The target was the SUKH-3 immunity protein of a Streptomyces toxin-antitoxin system.

Target sequence: MTKDQGRPEWLDVLERCGLRVLETAVPQEAPPVNTAIYSVTGFEVEPVAVIPASSPRAADELDEKWHHCASTSALYGDKGEFLILPPLSGGSEIGWVAVTDPVGEHLPSRIAAVTGSPEFLAVSMDGHHLCAASAEEDDHWVVRHEFS

Starting minibinder sequence: SVRERIRRALLEVAEEAIQRFRDRGDPDLERKKEIIAALVEYQLEAALERVRKLLREGKKPREEVEREVVEMSGKKLDKAIRFFNDP

A model of the two together, with the target as the first chain:
Amino acid sequence: MTKDQGRPEWLDVLERCGLRVLETAVPQEAPPVNTAIYSVTGFEVEPVAVIPASSPRAADELDEKWHHCASTSALYGDKGEFLILPPLSGGSEIGWVAVTDPVGEHLPSRIAAVTGSPEFLAVSMDGHHLCAASAEEDDHWVVRHEFS
Amino acid sequence: SVRERIRRALLEVAEEAIQRFRDRGDPDLERKKEIIAALVEYQLEAALERVRKLLREGKKPREEVEREVVEMSGKKLDKAIRFFNDP
């Protein structure tokens, strides 16, 4: 009964994206939210992938490139867990949320279907590895970053 | 000056975002204003360094460099604020 009352909007959004929200406490190692935002928005950001938004395959390419970034970095914990900043108004106030992705593919597209944008920040449970999808004016970016 | 042009562009973006938060009755408005103010100062200095770097490279006229950086600085700030969840 209590689970049906007062469910936060951010939880509903993440579950509609196909993510499983964990009850795990957010690690102390998680970077400050502002620090993570700067790592994807600064002038010196060098995306690891740039996909023209006008491409008829833009969504598929973004999904593929983000997945490659996530798979080749240490984003996922041993059981597939990572931190996501809820991609909705007020998400930065909520902060990092620990999740797994049992669907395992097309995460940017699933987020876009729920929120209208494929944009999100994901960080490893140890706080060191970021993989993000960013919606720019004319293209989409995948950004990788390492925190010390 | 280019500093004044960049600051003006950034402040216009910041004020628009703050007004949207205010219009929605955001309960954390004052904290978000402080974070946005810090973002403005960070982006201003980063943009000025970008101008200096591009001018040292010498591949574009000064006016073109300055115009591009002024435009881009506003977009970078808007992006940072949007990750702060004001889509």

Every structure and outcome here came from computational prediction, and none was measured in an assay.

The first mutant carried D28E, in a binder loop where Asp28 sat near the like charge of the target's Glu93. The mutation yielded a binder predicted to be equivalent to the parent sequence, and it was not kept. Glu28 left a negative charge beside Glu93, so any repulsion probably remained.

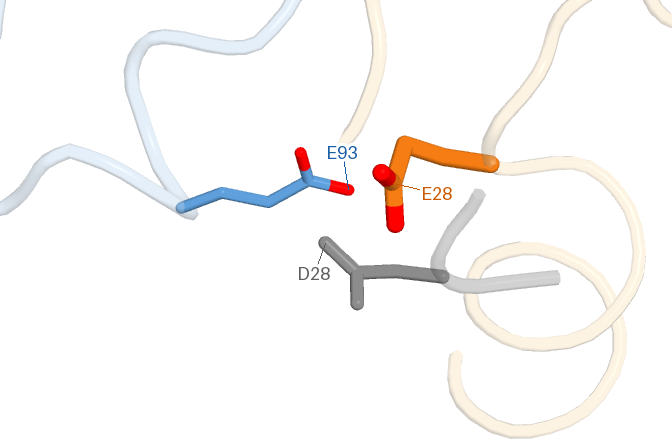
D28E beside the target's Glu93, with the old side chain in gray, the new one in orange and the target residue in blue. Throughout, dashed lines are the polar contacts of just the one model drawn; the description keeps to bonds found in a majority of the models.

R24N replaced Arg24, in the binder's first helix, which only grazed the target's Ser89. In the model, this mutant looked like neither a better nor a worse binder than the parent sequence, which stayed in place. Asn24 had no consistent target contact, and the binder's Asn85 and Pro87 lost their contacts with Ser89, apparently at little cost.

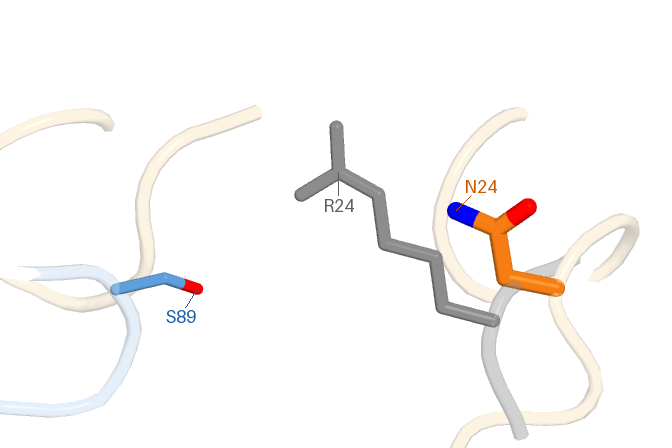
R24N, shown with the target's Ser89.

Q43D put an acid in the second helix, where Gln43 lightly touched the target's Thr41 and Phe43. The complex was predicted to form about as readily as before, and the mutation was set aside. Asp43 just reached Phe43. Elsewhere, the binder's Lys76 gained a hydrogen bond to the Thr41 backbone and its Phe84 met the target's Val33, without evident net benefit.

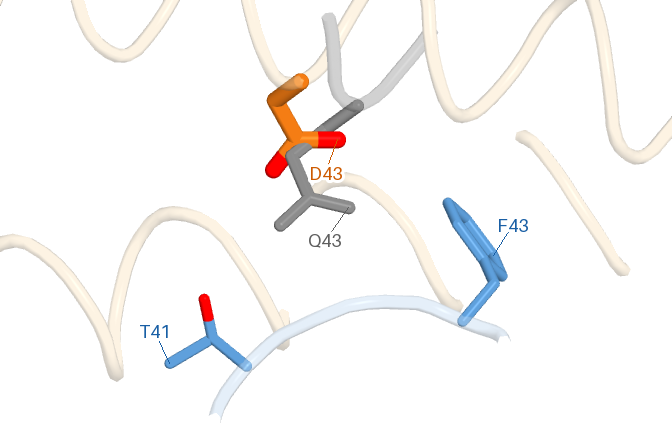
Q43D near the target's Thr41 and Phe43.

R82L removed a third-helix arginine that formed a salt bridge with the target's Glu119 and a hydrogen bond to the backbone of its Ala135. This yielded a looser predicted binder and was dropped. The mutant could not be placed reliably on the target, but leucine can make neither polar interaction, which probably explained the loss.

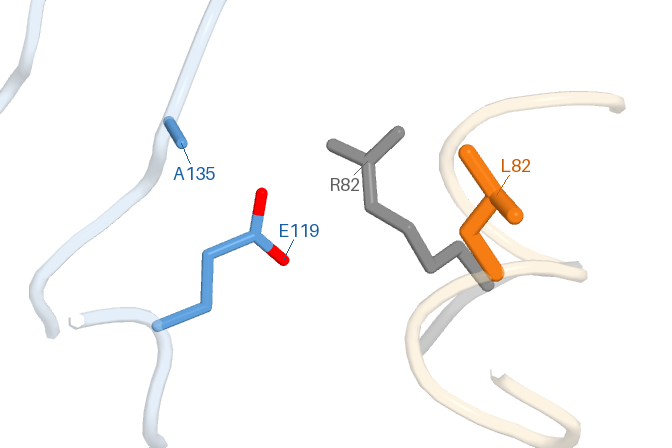
R82L with the target's Glu119 and Ala135.

A47F enlarged Ala47, a second-helix residue that rested against the target's Phe43. The modelled mutant looked like a worse binder than the parent sequence and was discarded. Its binding geometry was uncertain. One plausible reading was that a space suited to a methyl group could not hold an aromatic ring.

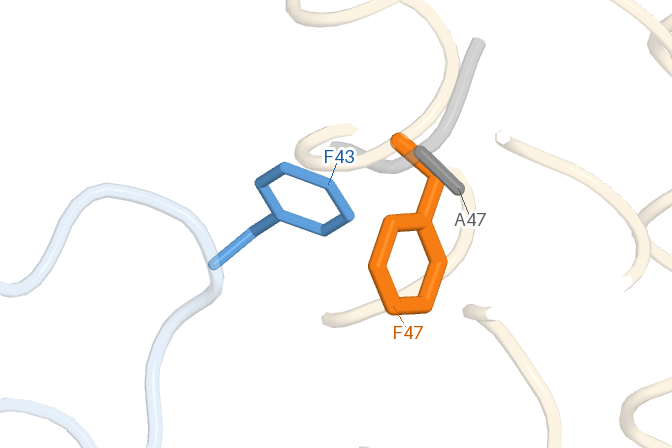
A47F next to the target's Phe43.

S73H changed Ser73 of the third helix, which made only marginal contact with the target's Phe43. Upon this mutation, the complex was predicted to form far less readily, so serine stayed. No dependable structure emerged to show why, though the bulkier histidine may have crowded Phe43 or the binder's own helices.

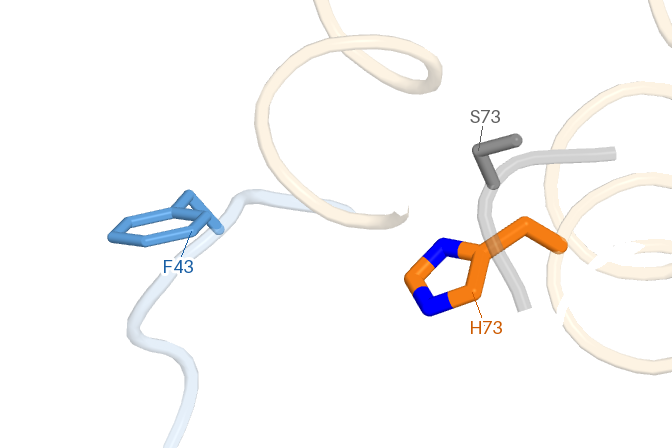
S73H and the target's Phe43.

K79Y replaced a well-connected lysine in the third helix. On the target, Lys79 lay against Thr41, formed salt bridges with Glu119 and Glu136, and hydrogen-bonded to Ser134 and the Ala135 backbone. The mutation yielded a binder computed to be looser and was rejected. The new contacts could not be trusted, but a neutral ring was presumably a poor substitute for a positive charge in this acidic patch.

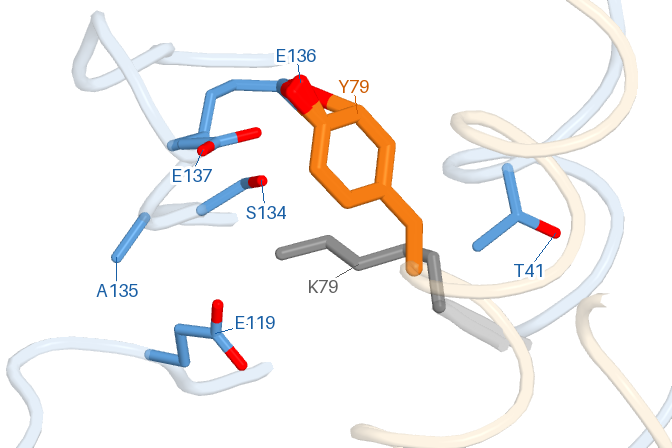
K79Y among the target's Thr41, Glu119, Ser134, Ala135, Glu136 and Glu137.

R31P altered the second helix at Arg31, which leaned on the target's Glu93 and paired with its charge. The mutant looked neither better nor worse than the parent sequence in predicted binding and was not adopted. Pro31 scarcely reached Glu93, suggesting that this salt bridge contributed little.

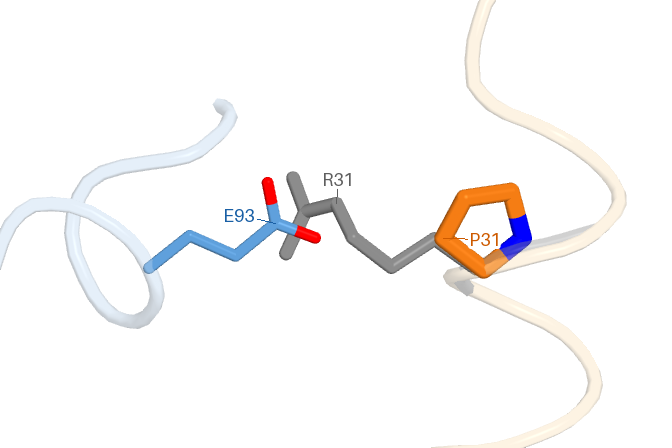
R31P by the target's Glu93, with the old binder superimposed on the new pose.

D28V removed the negative charge that the binder's Asp28 held near the target's Glu93. The complex was expected to form about as readily, and the parent sequence again stood. Val28 brushed Glu93. Since neither keeping nor removing the charge mattered, the repulsion was probably weak.

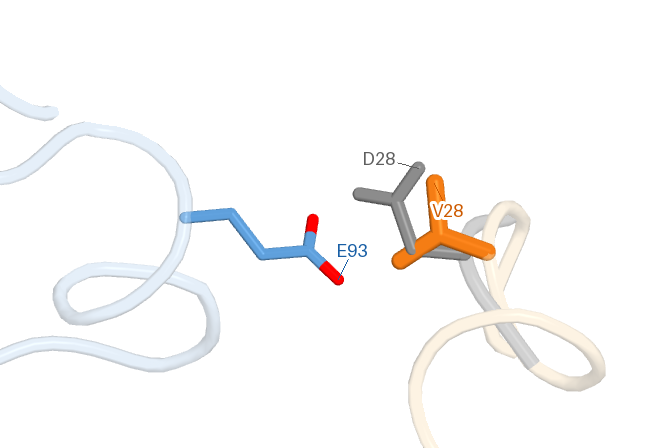
D28V by the target's Glu93, with the old binder overlaid on the new pose.

K76L changed Lys76 of the third helix, which lay across the target's Gly42 and Phe43 and hydrogen-bonded to the Gly42 backbone. It yielded a far tighter predicted binder, which became the parent sequence. Leu76 still covered both residues without the hydrogen bond, and a branched hydrocarbon probably suited this nonpolar surface better than a charged side chain. Nearby, the binder's Phe83 and Phe84 gained contacts with the target's Ser134 and Tyr38, respectively. Its Lys79 traded links to the target's Glu119, Ser134 and Ala135 for a hydrogen bond to the backbone of target Val40.

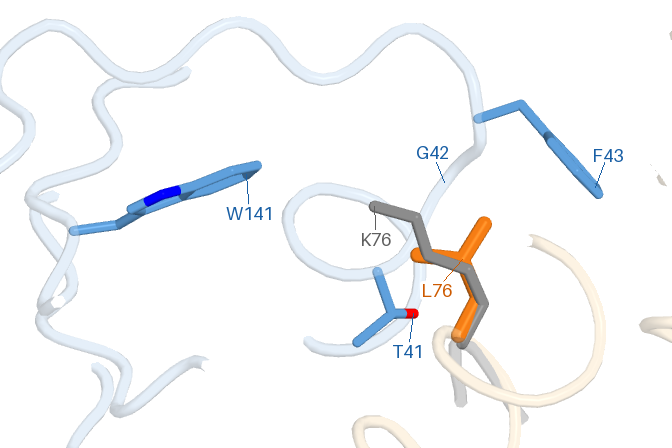
K76L with the target's Thr41, Gly42, Phe43 and Trp141.

K79Y was then made in the Leu76 background, where Lys79 bonded to the target's Val40 backbone, touched its Thr41 and Glu136, and formed a salt bridge with the latter. The modelled mutant looked like a far worse binder than the parent sequence and was dropped. Tyr79 still touched Thr41 and Glu136 but made neither polar interaction, and among other shifts the binder's Arg82 lost its bond to the target's Ala135. The position appeared to need charge and hydrogen bonding as well as contact.

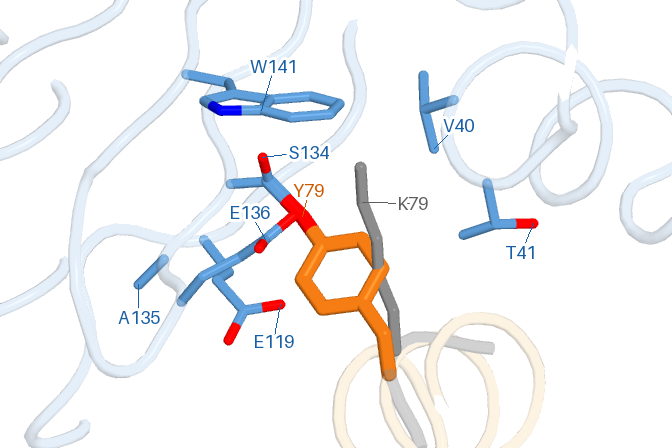
K79Y in the Leu76 background, with target residues including Val40, Thr41, Glu119 and Glu136.

A47V added two methyl groups to the binder's Ala47, which sat against the target's Phe43. The complex was predicted to form far less readily, and alanine was retained. Val47 still met Phe43, but contacts disappeared between binder Lys53 and target Glu44, and between binder Phe83 and target Phe120. As with phenylalanine, extra bulk here may have kept the binder from seating closely.

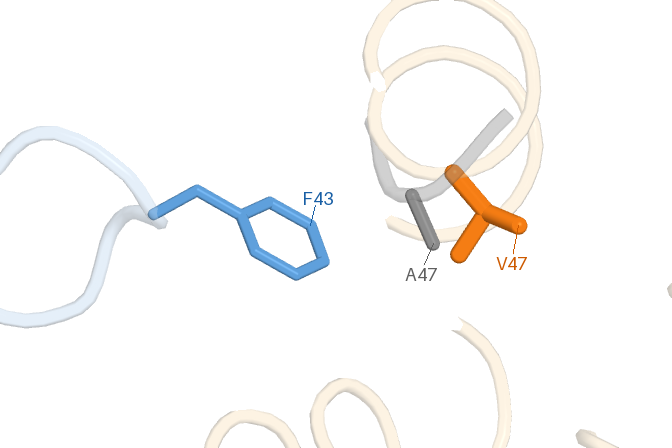
A47V next to the target's Phe43.

K75F replaced Lys75, a third-helix residue that formed a salt bridge with the target's Glu137. The mutation yielded a looser binder in the prediction and was not kept. Phe75 found no lasting partner on the target, and a new salt bridge from the binder's Arg82 to the target's Glu136 apparently did not make up for the lost pair.

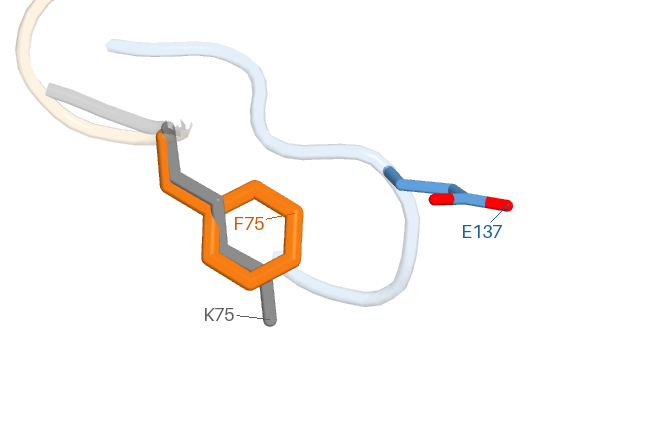
K75F with the target's Glu137.

R22K exchanged one basic residue for another in the first helix, where Arg22 had no stable contact with the target. In predicted binding the mutant looked no better or worse than the parent sequence, which was retained. Lys22 also stayed off the interface, the likely reason for the indifference.

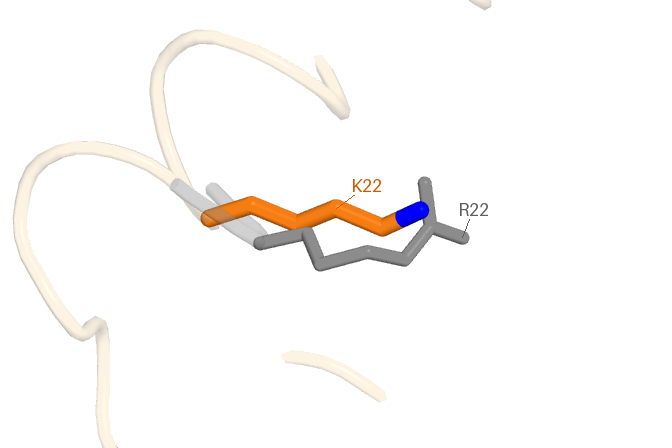
R22K, with no target residue near enough to be drawn.

A80K lengthened Ala80 of the third helix, which touched the target's Thr41. Upon this mutation, the complex was predicted to form more readily, and K76L/A80K became the parent sequence. Lys80 lay along the target's Tyr38 and Thr41 and hydrogen-bonded to both the side chain and the backbone of Thr41. Its long hydrocarbon stem and terminal amine probably gained more than was lost elsewhere, in contacts with the target's Val40, Phe43 and Glu44.

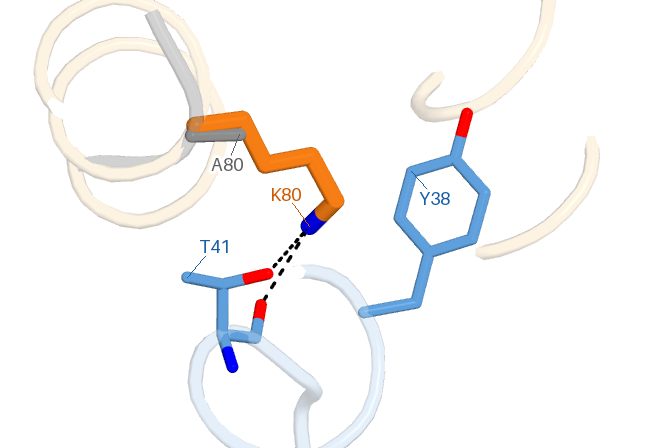
A80K with the target's Tyr38 and Thr41.

D86G removed the side chain of Asp86, in the binder's terminal loop, which skimmed the target's Ser89. It yielded a tighter predicted binder and was carried forward. Gly86 only grazed the target's Leu88 and Ser89, while the binder's Pro87 moved from Leu88 to the target's Ser117. These contacts did not clearly explain the gain, although glycine may have let the tail settle more easily.

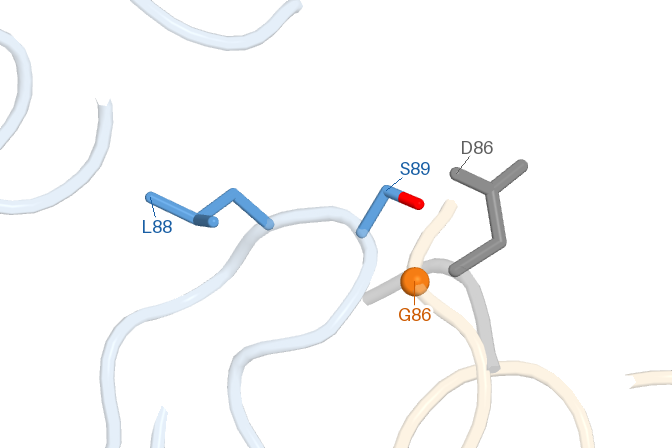
D86G near the target's Leu88 and Ser89.

The best design overall was K76L/A80K/D86G, which was predicted to bind far better than the starting minibinder and had a confidently modelled interface.

Final sequence: SVRERIRRALLEVAEEAIQRFRDRGDPDLERKKEIIAALVEYQLEAALERVRKLLREGKKPREEVEREVVEMSGKLLDKKIRFFNGP

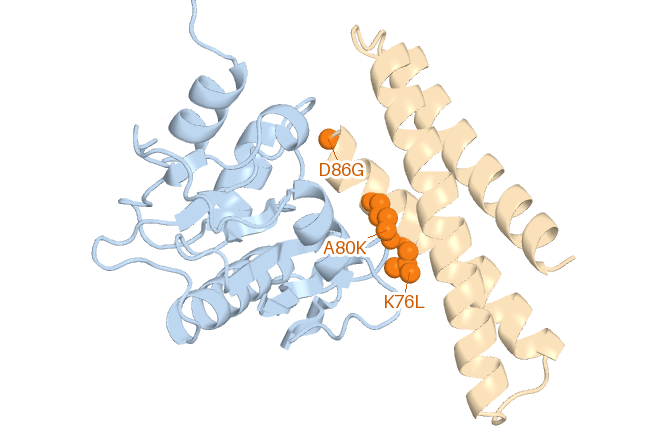
The whole final complex, with the target in pale blue, the binder in pale orange and the K76L/A80K/D86G changes as orange spheres.

Taken together, the predictions favored a binder whose third helix carried most of the interface. Around the target's Gly42 and Phe43, they preferred hydrophobic leucine to lysine at binder position 76, alongside Val69 and Met72, and small side chains at Ala47 and Ser73. The target's Tyr38 and Thr41 were better served by a long hydrogen-bond donor, Lys80, than by alanine. The binder's aromatic Phe83 and Phe84 covered the surface around the target's Ile37, though neither was varied. Facing the target's acidic Glu136 and Glu119, the predictions favored the positive charges of Lys79 and Arg82. Lysine was also preferred to phenylalanine at binder position 75, although its salt bridge was not among the final contacts, and glycine was preferred to aspartate at position 86.

The changes to avoid, on these predictions, were added bulk at binder positions 47 and 73 and uncharged, hydrophobic or aromatic replacements at 75, 79 and 82. The mutations tried at 22, 24, 28, 31 and 43 made little difference.